Side-chain swaps in a nanobody against a Francisellaceae DUF4280 protein

The starting design is a 113-residue nanobody (VHH), modelled with its framework and CDRs lying against surface loops of a DUF4280 domain-containing protein from Francisellaceae. Every structure here is computed, and every statement about binding is inferred from those predictions, with nothing measured.

Target sequence: MSNFVVNNALLKCSFGTTPTPLTILPKGSLVKGQSQLAATINDHIPMVNIKPFGMCNSPSNPAGMGKPIVPTPCPCVPIIPSPWTPPATKTKVNGQPALLKNAICMCVWGGQISINTPGQMIITAK

Starting nanobody: DVQLQASGGGSVQAGGSLRLSCVASQNISRFFHPGWYRQVPGSQRERVALIVLNRPFQAGSVEGRFTISRDNAKNSIYLQMNNLKPEDSAVYYCRAENGREYWGQGTQVTVSS

Predicted starting complex, target first:
């Protein structure tokens, strides 16, 4: 059981300087939790669902090639090729597995993206 | 725990070549973001070469001279350094990730004019 994730959930990246809100776009039937659109594991599209986490401290970010890895962070330009994992096993939103607070996704620059607050604290799911 | 062992450094005249090697101490089937970094005394460690998504990236100052490569079967990362210059003198560190980051102990490269 984990908290159901909705629009405006607060995300963090392990290399990001600033948390950023999750943005959920309306799709098909509007499925909501506590008056906010419900998230799925497929809500990981950069610059749509997941906007920059400020600056990036990753030593693996090639935007900083030839520069010191400390204290010179690079701009965050996330690239997130895979959905959030693990998926909800019993709960779907518009035919897609629901996003739960315990899920993560990975930025190609090495950052682990996690859910700091799920946007609602009442509804749990599997 | 994983350790990275860097080797292949040494002293060379300007225009010479060296090949650095970095070997993981355990059989890690996967490691991510293999890279080489360098540091001169009194400076911060800087990015020299990286592989991200099987694409190599090099600092502009070493482009065309240094080539990063990896051999997944040997858990190894390499840096071929050609046409070396005195400004390339530094301690070279390898780095990779597998759930957490790992750094090699460093290998000294000294280029004489």

Numbering runs sequentially along each chain. Binder framework residues Y37, Q44, R45, R47 and W103 meet the target stretch from S58 to I69, with R47 hydrogen bonding along its backbone. In CDR2, L50 and F57 rest against target M65, while V52 and L53 touch target W109 and V108, respectively. H33 in CDR1, and R95 and E97 in CDR3, gather around target S60. Each variant is made from, and compared with, the parent sequence, meaning the best design so far.

Variant 1. The swap V52→Y in CDR2 lowers predicted affinity. Valine sits against target W109, whereas the tyrosine variant cannot be placed reliably on the target. The ring may be too large for this site, and V52 stays.

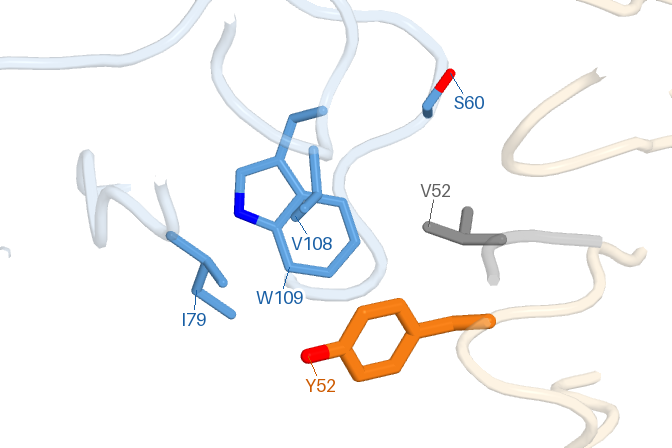
V52→Y, with the old side chain in gray, the new one in orange, and target S60, I79, V108 and W109 in blue. Throughout, dashed lines are the polar contacts of just the one model drawn; the text follows the consensus of the predictions, so the two can differ.

Variant 2. With F57→Y and A59→L together in CDR2, predicted affinity increases. The ring at 57 keeps target P62 but gives up target M65. Leucine now packs against that methionine, which alanine only grazed, plausibly making a better hydrophobic fit. Binder R47 loses its hydrogen bonds to target G66 and K67. This comparison cannot divide the credit between the swaps, and both enter the parent sequence.

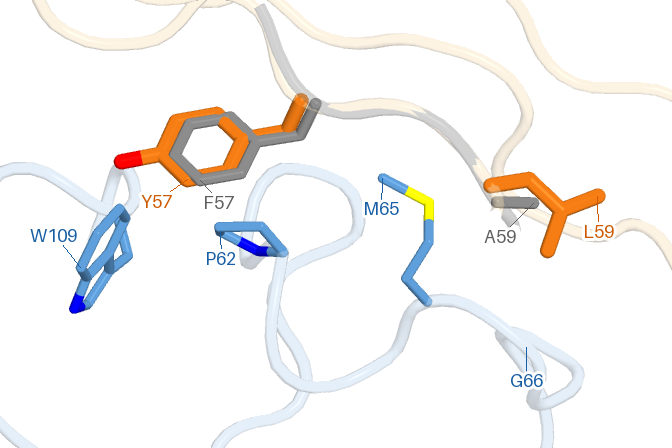
F57→Y and A59→L beside target P62, M65, G66 and W109.

Variant 3. Reverting Y57→F while keeping L59 decreases predicted affinity. Either ring lies against target P62, and binder R95 even gains a hydrogen bond to target S60. The tyrosine hydroxyl therefore seems useful, although the contacts do not show why. Y57 is retained.

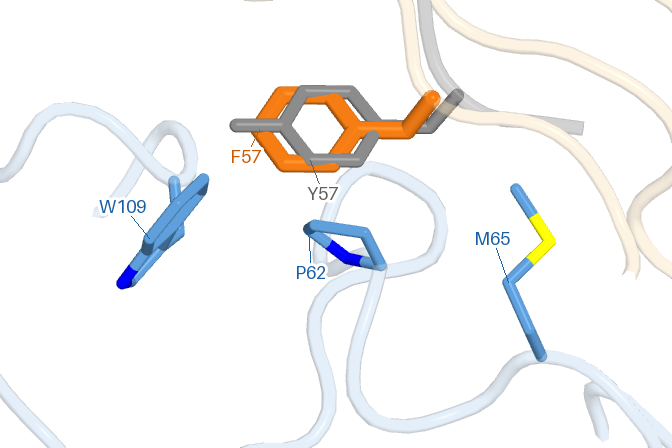
Y57→F with target P62, M65 and W109.

Variant 4. E101→M in CDR3 leaves predicted affinity about level. Glutamate just brushes target P59, and methionine just brushes target F15, while binder R95 picks up a hydrogen bond to target S60. Position 101 appears too peripheral to matter much, and the swap is not kept.

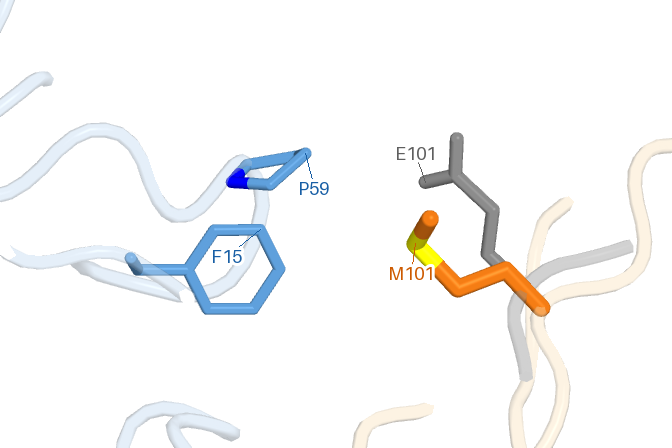
E101→M near target F15 and P59.

Variant 5. V52→Y is made again, now alongside Y57 and L59, and predicted affinity is much lower. In this parent sequence valine nestles against target V108 and W109. With tyrosine, no dependable binding arrangement emerges, which again suggests too little room for a ring. Valine remains.

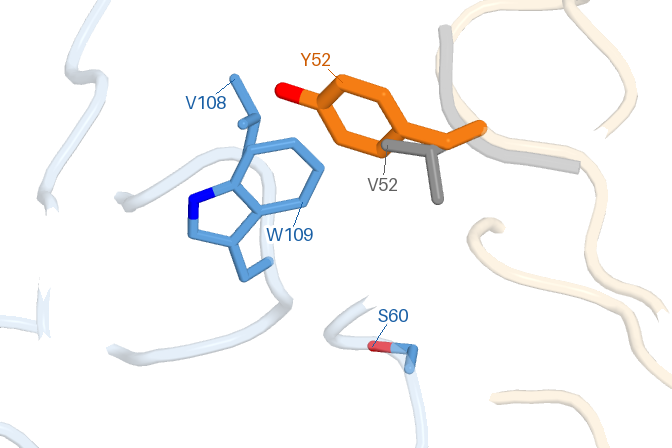
V52→Y laid onto the parent's pose, with target S60, V108 and W109.

Variant 6. After the swap H33→N in CDR1, predicted affinity is higher. Histidine touches target S60 and hydrogen bonds to the backbone of target V108. Asparagine preserves these interactions and adds a hydrogen bond to S60. Its compact amide can both donate and accept, which may suit it to bridging these target loops. Binder E97 also gains a hydrogen bond to target S60, and binder W103 reaches target P59. N33 is carried forward.

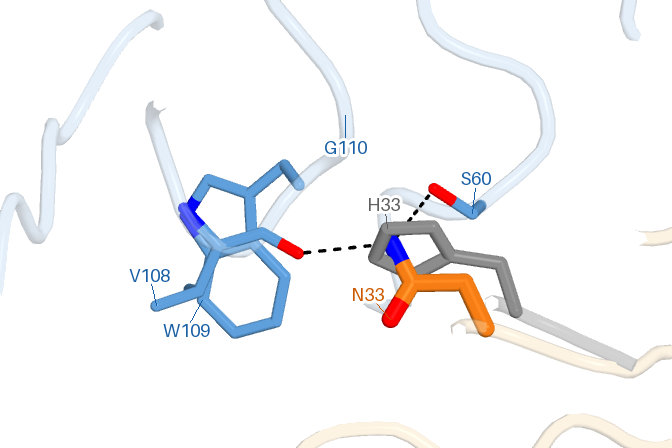
H33→N among target S60, V108, W109 and G110.

Variant 7. Q58→Y in CDR2 makes little difference to predicted affinity. Both side chains only skim target M65, so the added aromatic surface apparently goes unused. The parent sequence keeps Q58.

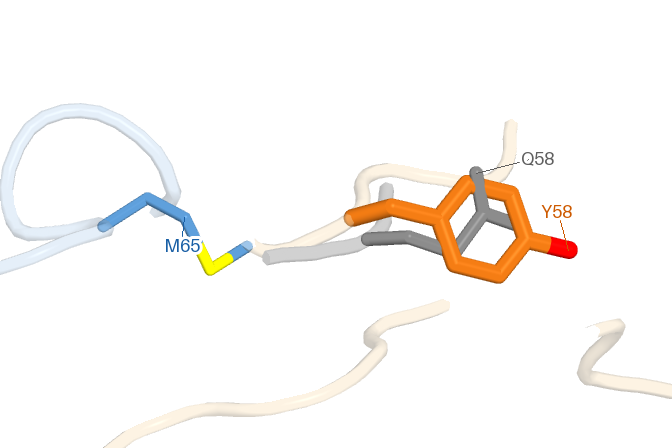
Q58→Y next to target M65.

Variant 8. With V52→I, predicted affinity is essentially unchanged. Isoleucine holds the contacts with target V108 and W109 and extends to target S60. The site seems to accept a slightly larger branched aliphatic residue without rewarding it, so valine stays.

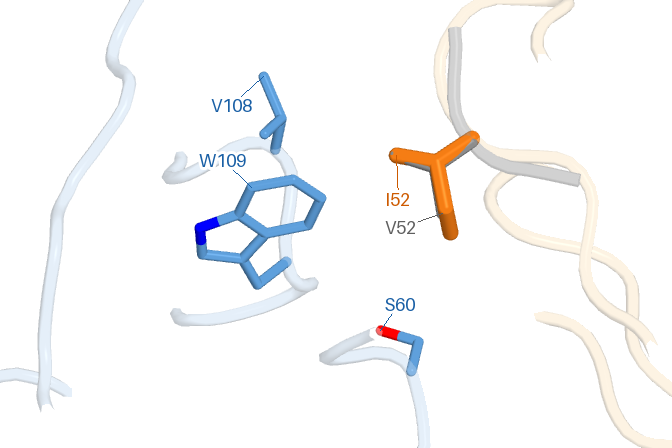
V52→I with target S60, V108 and W109.

Variant 9. Combining F32→H in CDR1 with L59→W in CDR2 decreases predicted affinity sharply. In the parent sequence F32 has no consistent target contact and L59 rests on target M65. The variant has no trustworthy placement. Crowding by the bulky indole is a reasonable guess, but an effect of histidine on CDR1 cannot be excluded. Neither swap is kept.

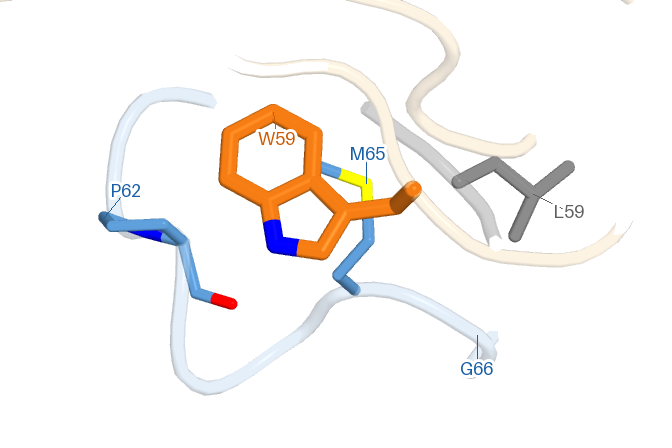
L59→W superimposed on the parent's pose, with target P62, M65 and G66.

Variant 10. For L59→I, predicted affinity is lower. The contact shifts from target M65 to target G66, which has no side chain to bury. Isoleucine branches closer to the backbone than leucine, so shape probably matters here as well as hydrophobicity. L59 stays.

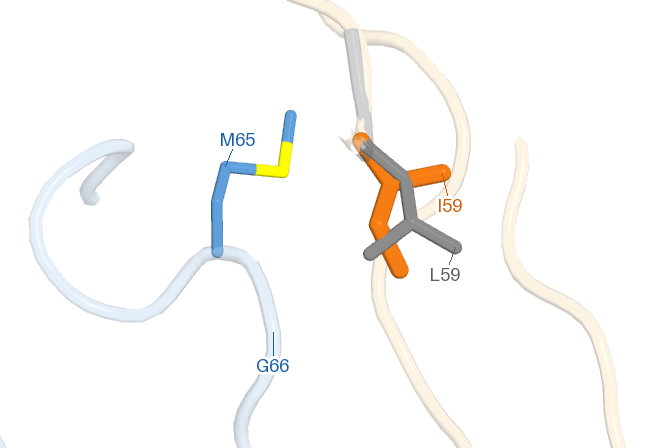
L59→I beside target M65 and G66.

Variant 11. L53→Y and Y57→L are made together in CDR2, and predicted affinity is far lower. The parent sequence sets L53 against target V108 and Y57 against target P62, while the variant's position on the target is uncertain. Extra bulk at 53, loss of ring-on-proline packing at 57, or both could be responsible. Both swaps are dropped.

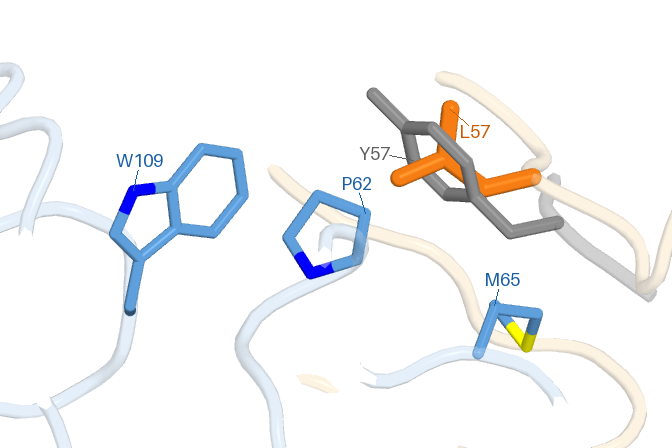
Y57→L with target P62, M65 and W109.

Variant 12. F32→T in CDR1 leaves predicted affinity about where it was. Neither residue touches the target consistently, so the ring looks dispensable in this background. That points tentatively to tryptophan as the problem in variant 9, although threonine is not histidine. F32 remains.

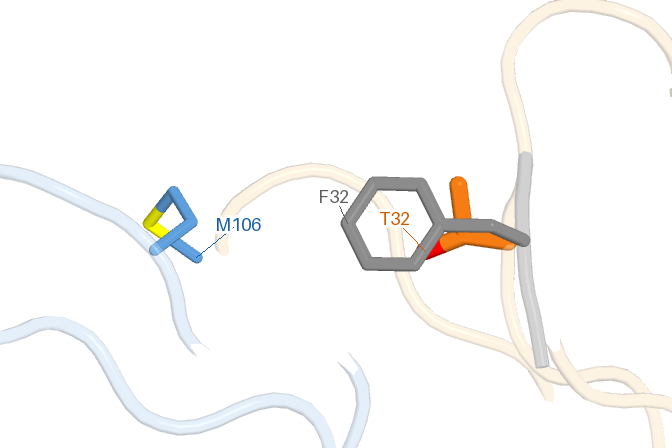
F32→T shown with target M106.

Variant 13. Under Q58→V, predicted affinity holds roughly steady. Valine, like glutamine and tyrosine, makes only glancing contact with target M65. Similar results from such different side chains suggest that position 58 contributes little, and the parent sequence is unaltered.

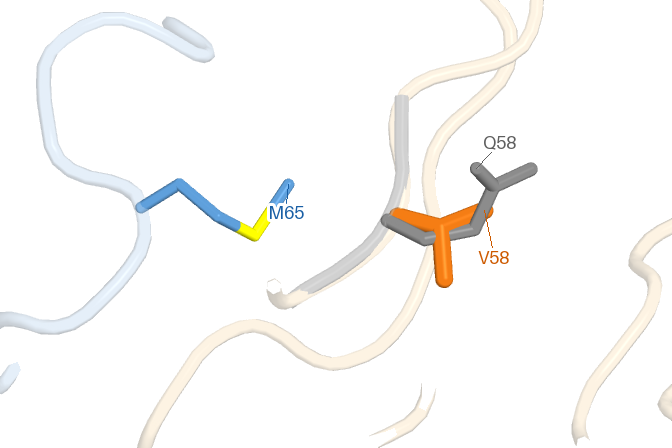
Q58→V near target M65.

Variant 14. E101→M is repeated with N33 in place, and predicted affinity hardly moves. This time methionine packs against target F15, replacing glutamate's faint touch on target P59. Methionine pairs well with aromatic rings in general, but the contact brings no evident gain here. E101 stays.

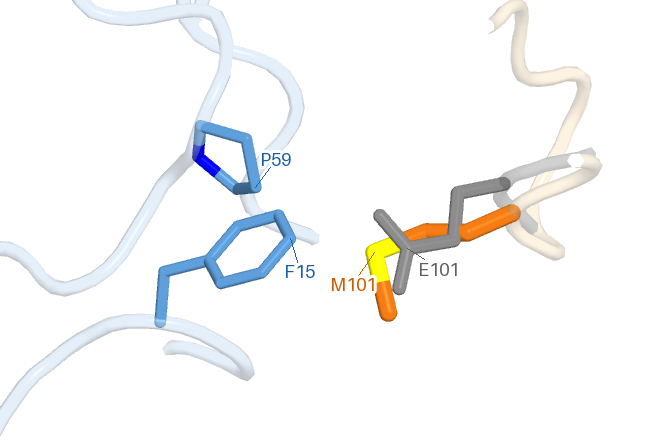
E101→M with target F15 and P59.

Variant 15. The swap N33→S decreases predicted affinity greatly. Asparagine's hydrogen bonds to target S60 and the V108 backbone disappear, leaving serine only lightly in touch with those residues. Binder W103 also leaves target P59. Serine is polar but probably too short to span the gap, so N33 is retained.

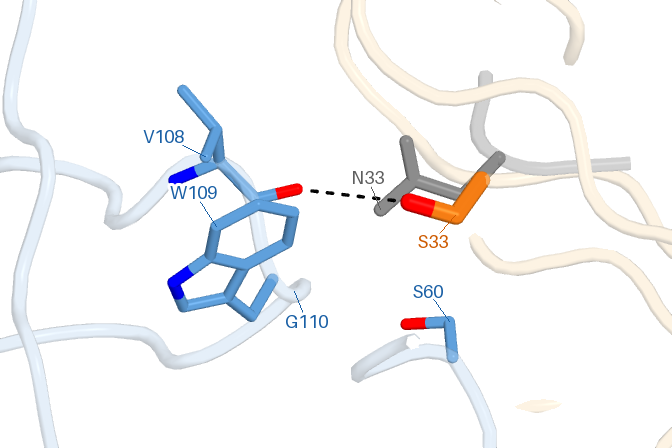
N33→S among target S60, V108, W109 and G110.

Variant 16. Reverting L59→A gives lower predicted affinity. Alanine scarcely reaches target M65 and G66. Binder Y57 moves onto M65 and binder R47 regains backbone hydrogen bonds with target G66 and K67, but binder Q44 and W103 lose target P68 and P59, respectively. Leucine's packing appears to be worth more than the recovered bonds, and it stays. Together with variant 3, this supports a contribution from each swap in variant 2.

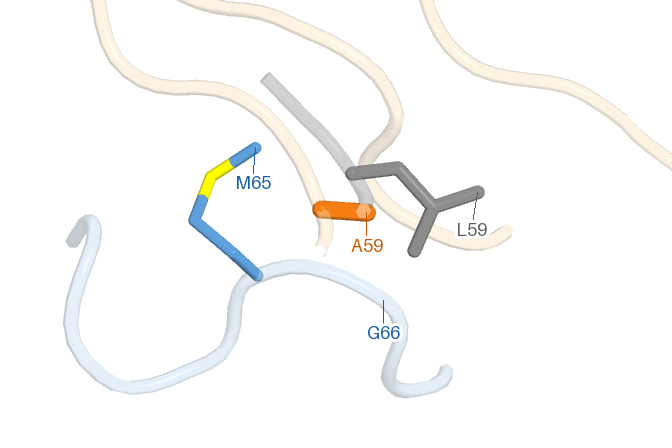
L59→A beside target M65 and G66.

Variant 17. With E97→Q in CDR3, predicted affinity increases. Glutamate hydrogen bonds to target S60, whereas glutamine lies against target G110 and hydrogen bonds to its backbone. Binder F32 now packs against target M106 as well. The amide removes a charge and supplies a donor at nearly the same size, which may suit this uncharged patch. Q97 joins the parent sequence.

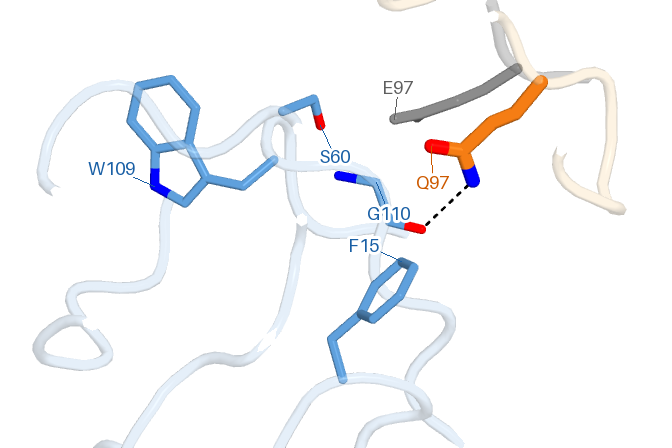
E97→Q with target F15, S60, W109 and G110.

Variant 18. N33→F makes predicted affinity much lower. Asparagine links target S60 to the V108 backbone, and with phenylalanine no convincing complex is predicted. The ring cannot form those hydrogen bonds and is probably too large for the space. N33 stays.

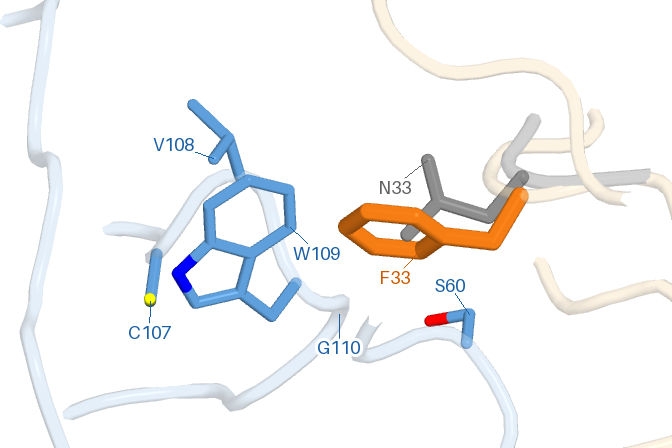
N33→F overlaid on the parent's pose, with target S60, C107, V108, W109 and G110.

Variant 19. When L59→G in CDR2 accompanies R95→F in CDR3, predicted affinity decreases. Glycine gives up the packing on target M65, while phenylalanine rests on target P59 as arginine did. As with alanine at 59, binder Y57 takes up M65 and binder R47 regains backbone bonds to target G66 and K67. Binder N33 also loses its hydrogen bond to target S60. Losing leucine could explain the result, but R95→F is not tested alone. Neither swap is kept.

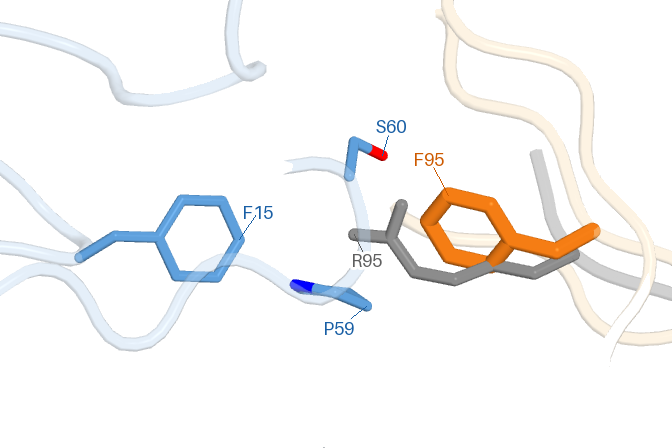
R95→F near target F15, P59 and S60.

The best design overall is variant 17, which carries H33→N, F57→Y, A59→L and E97→Q. Its predicted affinity is far higher than that of the start, and its interface is modelled with confidence.

Final nanobody: DVQLQASGGGSVQAGGSLRLSCVASQNISRFFNPGWYRQVPGSQRERVALIVLNRPYQLGSVEGRFTISRDNAKNSIYLQMNNLKPEDSAVYYCRAQNGREYWGQGTQVTVSS

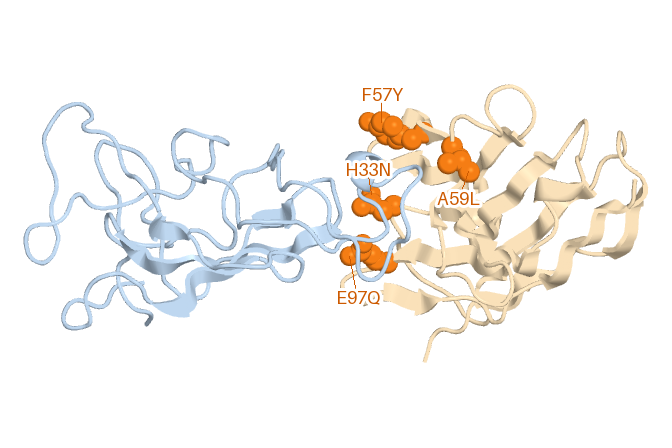
The whole final complex, with the target in pale blue, the binder in pale orange and the side chains that differ from the start as orange spheres.

The predictions favor a binder that holds the target's S58–I69 stretch and its M106–G110 segment together. Binder Y37, R45 and R47 hydrogen bond to the target backbone, and Q44, L50, R95 and W103 add packing, although none of these is tested individually. Between the target segments, neutral amides are preferred: asparagine at binder position 33 to link target S60 and V108, and glutamine at 97 to reach the target G110 backbone.

In CDR2, the predictions favor close-fitting side chains: valine or isoleucine at 52 against target V108 and W109, tyrosine at 57 on target P62, and leucine at 59 on target M65. Binder positions 58 and 101 tolerate the swaps tried. Position 32 accepts threonine, but that is seen only before Q97 is present and F32 meets target M106.

For predicted affinity, the choices to avoid are tyrosine at 52, serine or phenylalanine at 33, phenylalanine at 57, and alanine or isoleucine at 59. The pairs F32→H with L59→W, L53→Y with Y57→L, and L59→G with R95→F are also disfavored. An added contact does not by itself raise predicted affinity, and this surface appears to prefer side chains of matching length and shape over larger ones.